The target is a copper-binding protein from Sphingomonas, possibly just one domain of it, and the binder is a 123-residue nanobody (VHH).

Target sequence: MTTKSIIIAGTALLLAPGSTTAWAQSAKPAAAAKVGTGAGTITALDTRAGTVTIKHGAIPAIGWPAMTMTFRASPPTLLKNLRTGQRVGFTAKAQGMNAEVTAIRPQ

Starting nanobody: QVQLVESGGGLVQAGGSLRLSCTASGRTSDLQAVAWFRQAPGKERDRVSAIFLESGFAWYHDSVKGRFTISRDNAKNTVYLQMNSLKPEDTAVYYCAAYKPGTYFGESTADYWGQGTQVTVSS

Backbone model:
């Protein structure tokens, strides 16, 4: 699935209802997402929900310490052929307290 | 099975400070995170700050970053919100929320809520 991001430049939000407008709103609670590589052990999987729980080491690039987190996989098909107990390397894309896994494979 | 009790709210002049506490009782051992939300009159309830209890990693909404500090004392099952440099815009009922392990730590996914404590900041 292809997703297009649309960035509105400048101060495009004024405005008058009769004006063009519109893409101004998309920018911003989105502090820039950070991407990092982690490693850990899968402690739970839910392939129907598309989630994986990993007890992982620190992920310095996103500022996360070692902890156990449940991640949504994006896309959910990344979780095919994984099982609990596997050691994995993974890429997390994080924004605040929320993160998703965008790549994952056995180690 | 978890009760959350907030305390520390009150009336304070702009520029002042308050420290809120959220104490959990009951089956607290599988909680992963605690968040503070606030709701001003006529507004939606918004998350102000949150903390992962295991690691201490904290998040802040941009409107409070640098002024508010969230912390936890796991031995007392308590999370604190230190609120400094308060502004009239910070006036709201503040709620703590607690979370079992999950993928998203927002209003609709909280497992437990406190009853709220009023914070009023006068100009």
């Amino acid at each position: 699935m292809t997703t297009k991001s649309i960035i509105i430049a400048g101060t495009a939000l004024l405005l008058a209802p009769g004006s063009t407008t519109a893409w101004a709103q998309s920018a911003k609670p989105a502090a820039a997402a950070k991407v990092g590589t982690g490693a850990g052990t899968i402690t739970a999987l839910d392939t129907r929900a598309g989630t994986v729980t990993i007890k992982h080491g620190a992920i310095p690039a996103i500022g996360w310490p070692a902890m156990t987190m449940t991640f949504r996989a994006s896309p959910p098909t990344l979780l095919k052929n994984l099982r609990t107990g596997q050691r994995v390397g993974f890429t997390a894309k994080a924004q605040g307290m929320n993160a998703e896994v965008t790549a994952i494979r056995p180690q | 099975q978890v009760q959350l009790v907030e305390s520390g709210g009150g009336l304070v002049q702009a520029g002042g400070s308050l420290r809120l506490s959220c104490t959990a009782s009951g089956r607290t051992s599988d909680l992963q995170a605690v968040a503070w939300f606030r709701q001003a009159p006529g507004k939606e309830r918004d998350r102000v700050s949150a903390i992962f209890l295991e690691s201490g990693f904290a998040w802040y909404h941009d409107s409070v970053k640098g002024r508010f500090t969230i912390s936890r004392d796991n031995a007392k099952n308590t999370v604190y919100l230190q609120m400094n440099s308060l502004k009239p815009e910070d006036t709201a009922v503040y709620y703590c929320a607690a979370y079992k392990p999950g993928t998203y730590f927002g209003e609709s996914t909280a497992d437990y809520w406190g009853q709220g404590t009023q914070v009023t900041v006068s100009s």

The site combined strands and loops, with residues numbered sequentially along each chain rather than by an antibody scheme. At the start, the binder's CDR2 lay against target W64, P65, M67, M69 and M97, a largely hydrophobic patch. CDR1 reached M69, and CDR3 met M69, M97 and N98.

All structures and outcomes here came from prediction, and none was measured in an experiment. Each step made one edit to the parent, the best design up to that point.

## Step 1: position 104

Changing Y to G at position 104 in CDR3 gave a predicted loss. The tyrosine had rested against target N98, and the variant could not be placed reliably. Glycine removes the side chain and loosens the backbone, and either could have mattered.

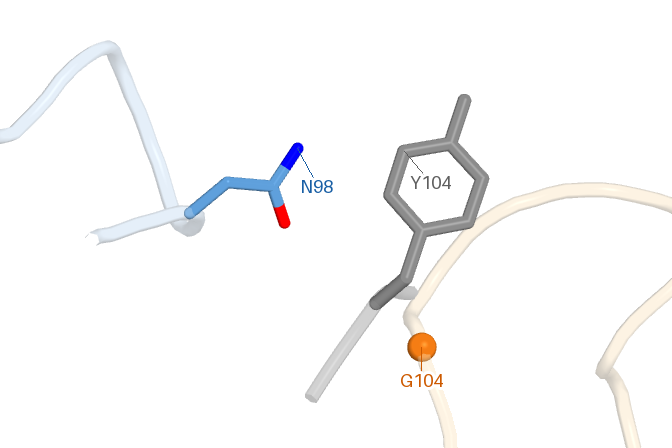
Y to G at position 104 is overlaid on the parent's pose near target N98, with the old side chain gray, the new residue orange and target residues blue. Only one of the repeated predictions is pictured each time, with dashes for its possible hydrogen bonds; the text follows the consensus of the predictions, so the two can differ.

## Step 2: position 104

With Y to L at position 104, the modelled interface was essentially unchanged, so tyrosine stayed. Leucine leaned on target N98 as tyrosine had. On this parent, the position apparently needed some bulk, but not specifically a ring or hydroxyl.

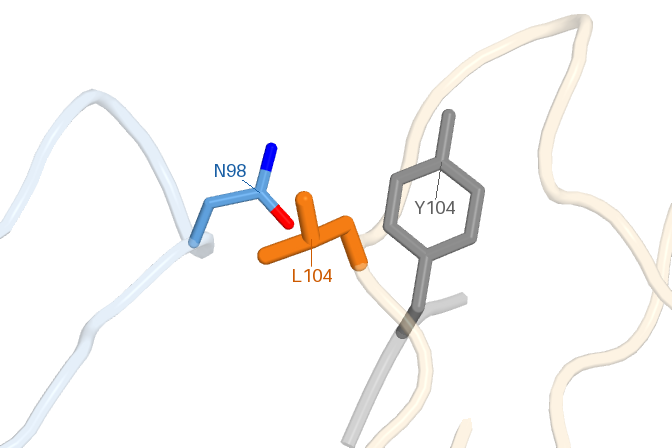
Y to L at position 104 is shown beside target N98.

## Step 3: position 55

The calculation strongly disfavored S to Q at position 55 in CDR2. Serine had sat against target M67, whereas the glutamine variant had no dependable pose. A longer polar side chain may have been hard to fit beside the methionine.

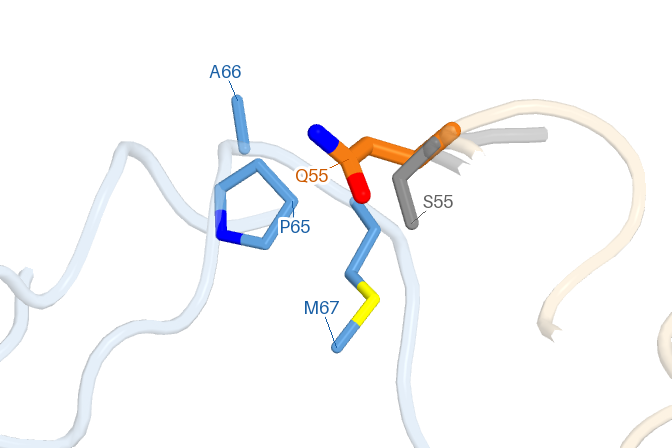
S to Q at position 55 is overlaid on the parent's pose near target P65, A66 and M67.

## Step 4: position 102

G to L at position 102 in CDR3 was expected to reduce affinity. Glycine had only grazed target T70, and with leucine the binder's placement became uncertain. The loop may have lacked room for a branched hydrophobic group there.

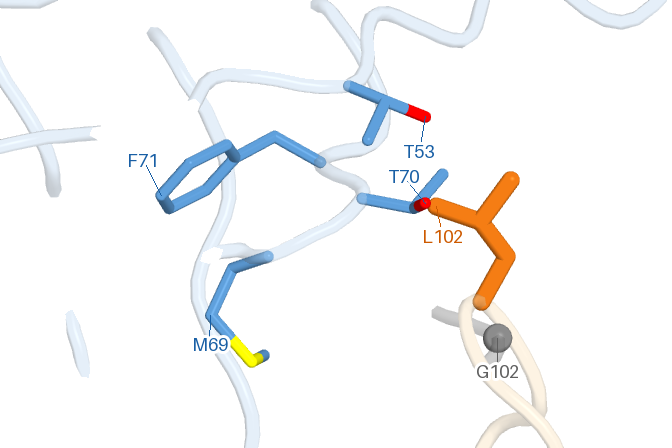
G to L at position 102 is overlaid on the parent's pose near target T53, M69, T70 and F71.

## Step 5: position 105

The modelled interface improved greatly with F to L at position 105 in CDR3, and this variant became the parent. Phenylalanine had pressed against target M69 and M97. L105 instead hydrogen-bonded through its backbone to target N98, while binder A50 lost contact with M97. Because the new bond used the main chain, leucine probably helped indirectly, by letting the loop settle where the ring had not allowed it.

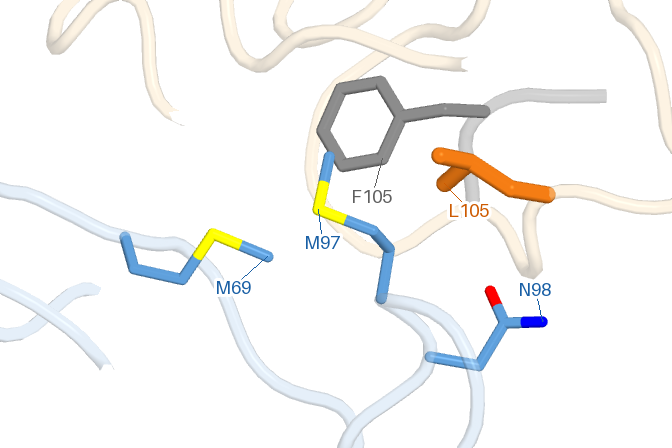
F to L at position 105 is shown with target M69, M97 and N98.

## Step 6: position 102

G to N at position 102 produced a large predicted loss. In this parent, the glycine backbone hydrogen-bonded to target R72, but asparagine only brushed M69 and T70, and the pose shifted.

Binder T103 gained contact with target T70 and F71, and binder F57 with M67. However, binder Q32 lost M69 and its hydrogen bond to the T70 backbone, and binder F52 left W64. The asparagine seemingly displaced the loop without finding a polar partner.

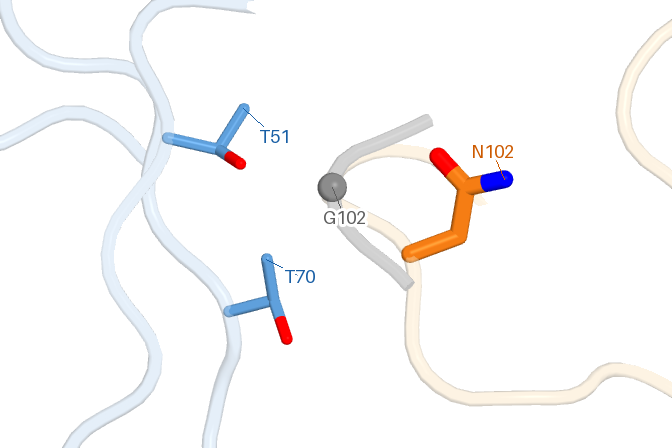
G to N at position 102 is shown with target T51 and T70.

## Step 7: position 52

F to R at position 52 in CDR2 was expected to reduce affinity sharply. The ring had nestled among target W64, M67, M69 and M97, and the arginine variant could not be positioned with confidence. Burying a charge among such nonpolar side chains is costly, which likely explains the result.

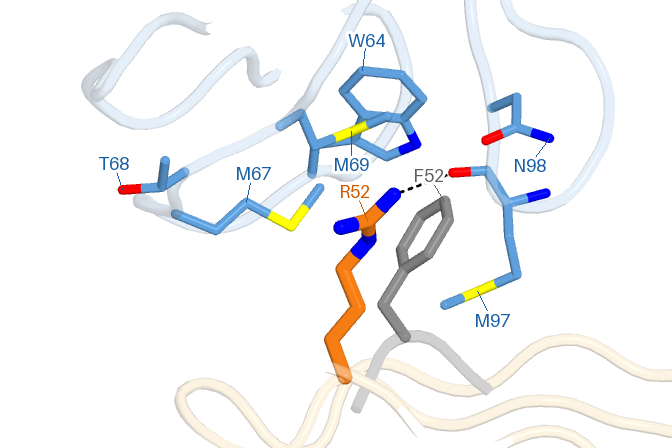
F to R at position 52 is shown with target W64, M67, M69 and M97.

## Step 8: position 57

After F to W at position 57 in CDR2, the modelled interface deteriorated badly. Tryptophan kept phenylalanine's contacts with target W64 and P65 and added M67 and M97. Binder Q32 gained a hydrogen bond to target T70, and binder A50 and L105 reached M97, although binder F52 lost W64. The contacts do not explain so large a drop: touching more of the target did not make a better design.

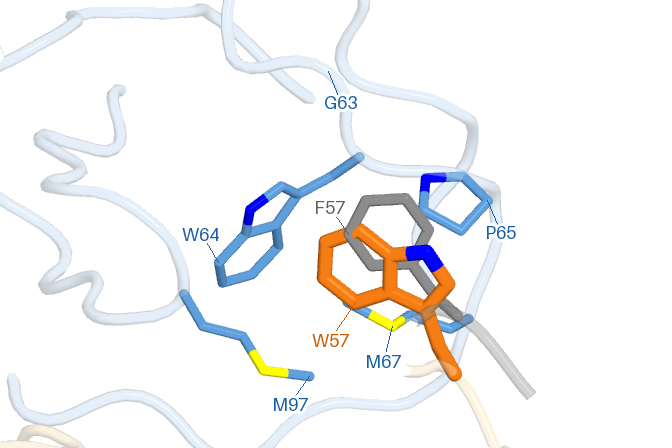
F to W at position 57 is shown with target W64, P65, M67 and M97.

## Step 9: position 107

The calculation favored E to D at position 107 in CDR3, and the edit was carried forward. Glutamate had no lasting target contact and aspartate only skimmed target N98, yet the pose shifted.

Binder framework residue R47 gained a hydrogen bond to N98, binder F57 reached M67, and the backbone of binder G102 now bonded to T70. Binder Q32 gave up M69 and the T70 backbone, and binder F52 left W64. Shortening the acid by one carbon probably helped by changing how the binder sat.

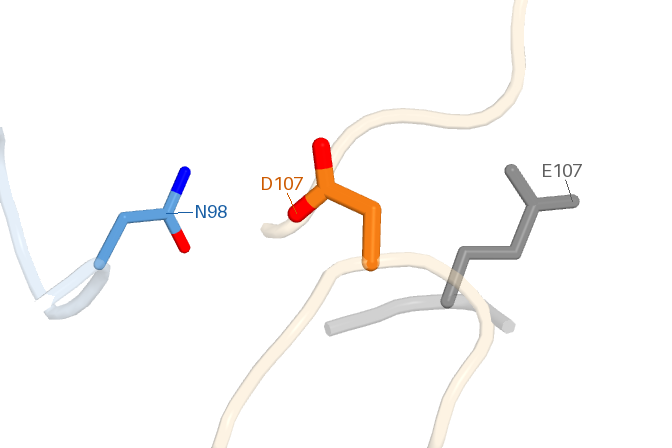
E to D at position 107 is shown near target N98, with the parent overlaid on the new pose.

## Step 10: position 57

A large predicted loss followed F to P at position 57. Phenylalanine now spanned target W64, P65, M67 and M97, of which proline kept only W64. The pose moved, and although binder A50 gained M97, binder R47 lost its bond to N98 and binder Y104 lost A99. Proline offers less surface and constrains the backbone, and both may have contributed.

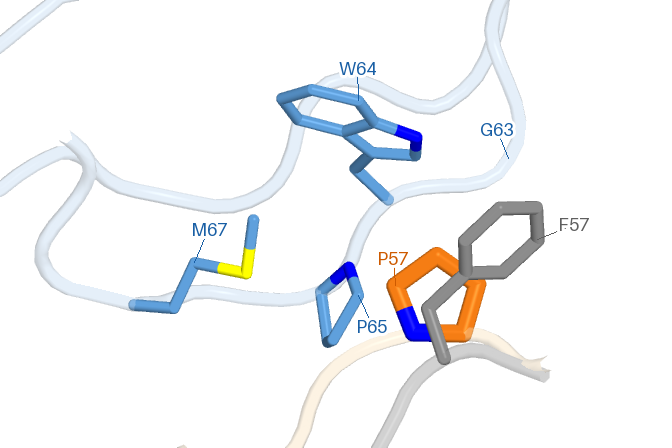
F to P at position 57 is shown near target W64, P65 and M67, with the parent overlaid on the new pose.

## Step 11: position 57

F to I at position 57 was heavily disfavored by the calculation. Isoleucine retained target W64 and P65 but lost M67 and M97, and the binder adopted a different pose. Since tryptophan and proline had also fared poorly, the position seemed to need phenylalanine's particular size and flat shape, beyond mere hydrophobicity.

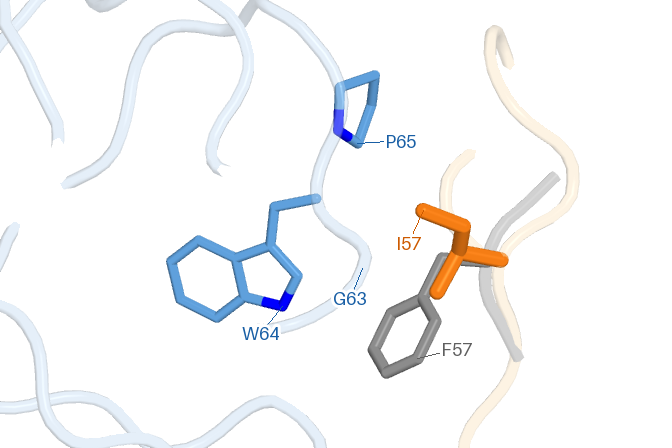
F to I at position 57 is shown near target G63, W64 and P65, with the parent overlaid on the new pose.

## Step 12: position 102

Tried again on the current parent, G to N at position 102 gave a predicted gain and was kept. Glycine's backbone bond to target T70 gave way to asparagine resting against target A44 and hydrogen-bonding to T53. Binder framework residue D46 also formed a salt bridge with target K28.

This parent differed from that of step 6 only by having D107, so the edit's value depended on that residue. The shifted pose plausibly brought the amide within reach of a threonine partner.

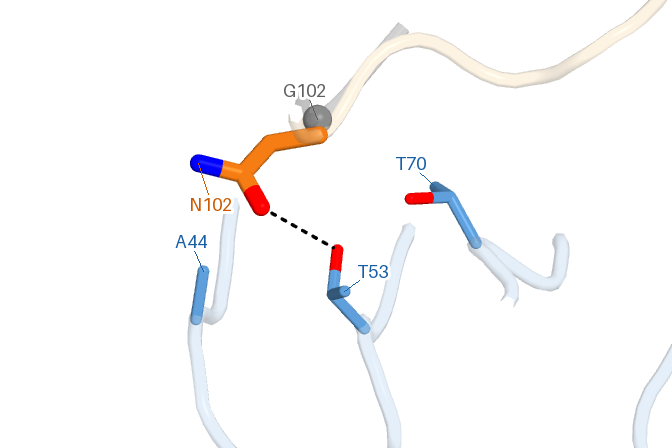
G to N at position 102 is shown near target A44, T53 and T70, with the parent overlaid on the new pose.

## Step 13: position 101

P to K at position 101 in CDR3 made no real difference to the prediction, and proline remained. Neither residue held a steady contact with the target, which may be why the added charge was tolerated.

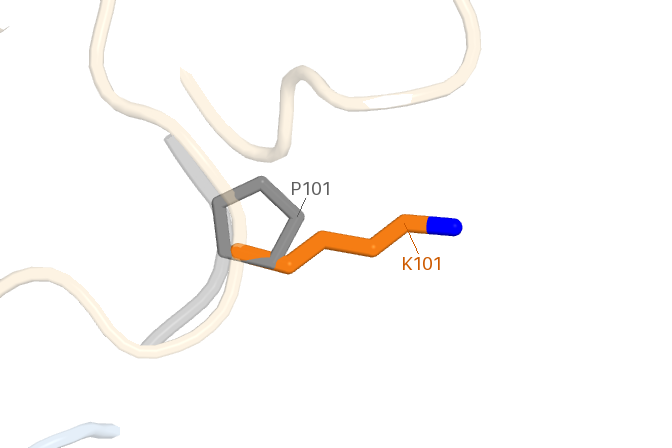
P to K at position 101 is shown with no target residue close enough to draw.

## Step 14: position 108

The calculation was indifferent to S to D at position 108 in CDR3, so the parent stood. Like serine, aspartate did not consistently engage the target, leaving its charge with no evident partner there.

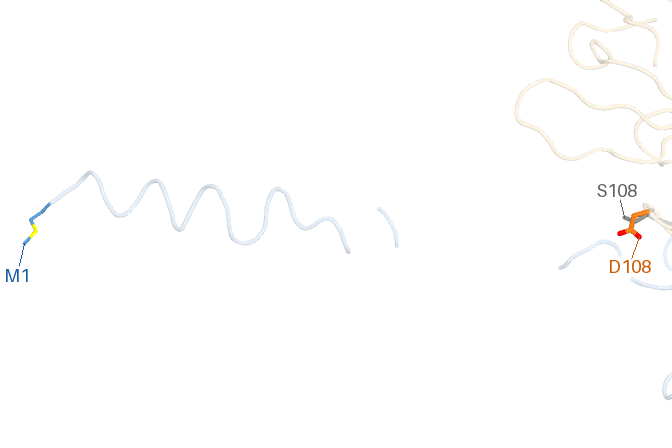
S to D at position 108 is shown with target M1.

## Step 15: position 52

With F to V at position 52, predicted affinity stayed about level, and the edit was not adopted. Phenylalanine had contacted target M67, M69 and M97, while valine only grazed the last two. Binder A50 picked up M97 and binder L105 picked up M69, perhaps compensating, though the bonds from binder D46 to K28 and binder N102 to T53 disappeared. Taken with step 7, this suggested that nonpolar character mattered more here than the ring.

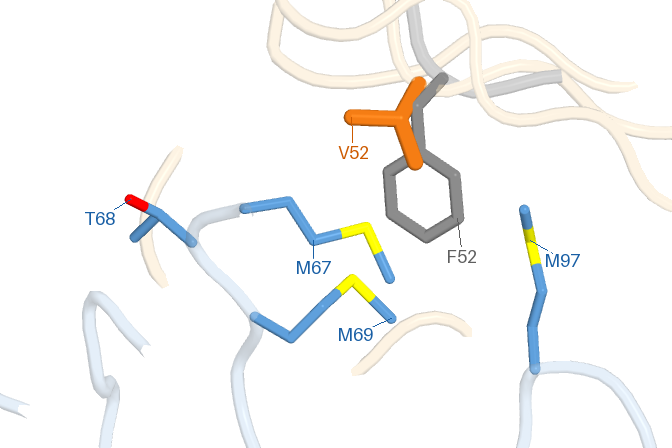
F to V at position 52 is shown with target M67, M69 and M97.

## Step 16: position 105

L to Y at position 105 made the modelled interface deteriorate. Leucine by now only brushed target M97 and N98, whereas tyrosine lay against M69 and M97, like the original phenylalanine.

The pose shifted: binder R47 and A50 gained contact with M97 while binder F57 lost it, and binder D107 replaced R47 as N98's hydrogen-bond partner. Both aromatics thus trailed leucine, suggesting that a ring here pushed the binder into a poorer seat.

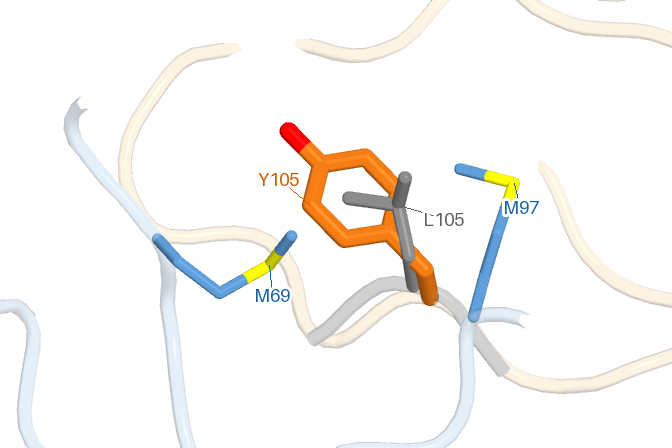
L to Y at position 105 is shown with target M69 and M97.

## Step 17: position 102

N to K at position 102 was expected to reduce affinity substantially. The contacts with target A44 and T53 vanished, and lysine made only glancing contact with M69 and T70.

In the shifted pose, binder E54 bonded to the target T68 backbone, binder S55 met M67 and binder T103 met T70. Binder R47 lost N98, and binder Y104 lost R72 and A99. A long, charged side chain apparently could not stand in for the short amide.

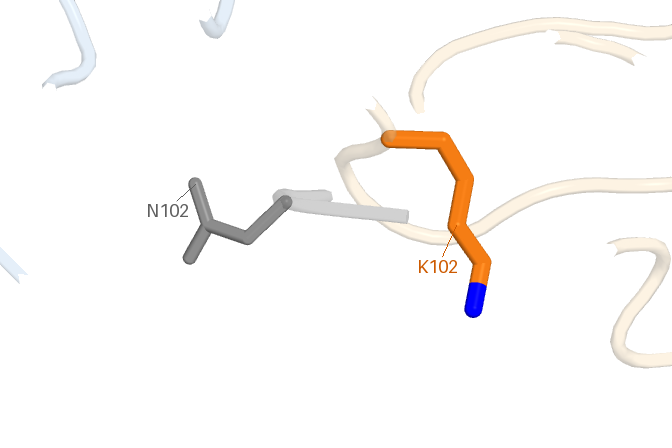
N to K at position 102 is shown with the parent overlaid on the new pose and no target residue close enough to draw.

## Step 18: position 108

S to G at position 108 was neutral in the calculation, and serine was retained. Neither residue had a persistent target contact. The salt bridge from binder D46 to target K28 dropped out, as in step 15, which suggests it contributed little.

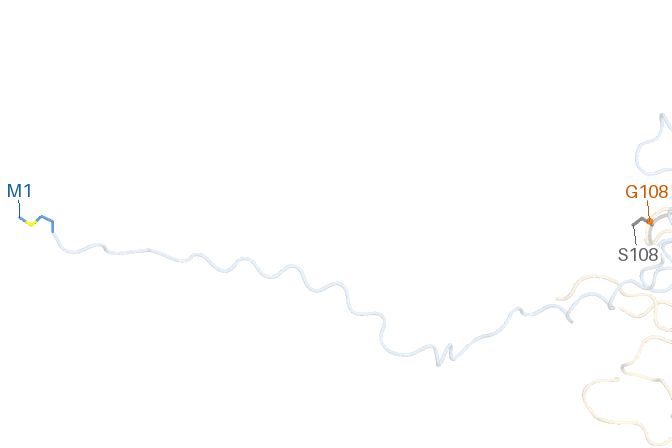
S to G at position 108 is shown with target M1.

## Step 19: position 104

On this parent, Y to G at position 104 brought a large predicted loss. Tyrosine now lay against target T70, R72, N98 and A99, and without it no reliable pose emerged. The penalty exceeded that of step 1, consistent with the ring having taken on a broader role.

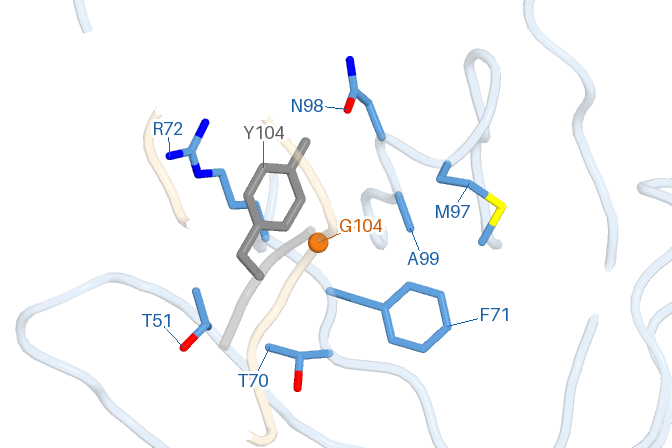
Y to G at position 104 is overlaid on the parent's pose near target T70, R72, N98 and A99.

## The resulting design

The best design came from step 12 and carried F to L at position 105, E to D at position 107 and G to N at position 102. The calculation favored it strongly over the start and modelled its interface confidently.

Final nanobody: QVQLVESGGGLVQAGGSLRLSCTASGRTSDLQAVAWFRQAPGKERDRVSAIFLESGFAWYHDSVKGRFTISRDNAKNTVYLQMNSLKPEDTAVYYCAAYKPNTYLGDSTADYWGQGTQVTVSS

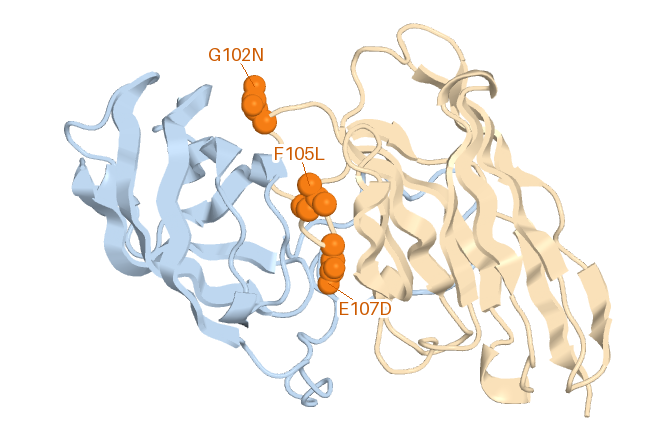
The final complex is shown with the target pale blue, the binder pale orange and side chains that differ from the start as orange spheres.

## What this target wants

The predictions favored nonpolar CDR2 side chains over target W64, P65, M67, M69 and M97. That meant phenylalanine specifically at binder position 57 and a hydrophobic residue at 52, with binder W59 covering target G96 and M97. In CDR3, they favored a bulky residue at 104, here tyrosine, and a short amide at 102 facing target T53, provided position 107 was aspartate. Leucine at 105 and that aspartate seemed to act mainly by setting the pose, in which binder R47 bonded to target N98.

The calculation disfavored arginine at 52, glutamine at 55, any tested replacement at 57, leucine or lysine at 102, glycine at 104 and aromatics at 105. Positions 101 and 108 tolerated the edits tried but offered no predicted gain.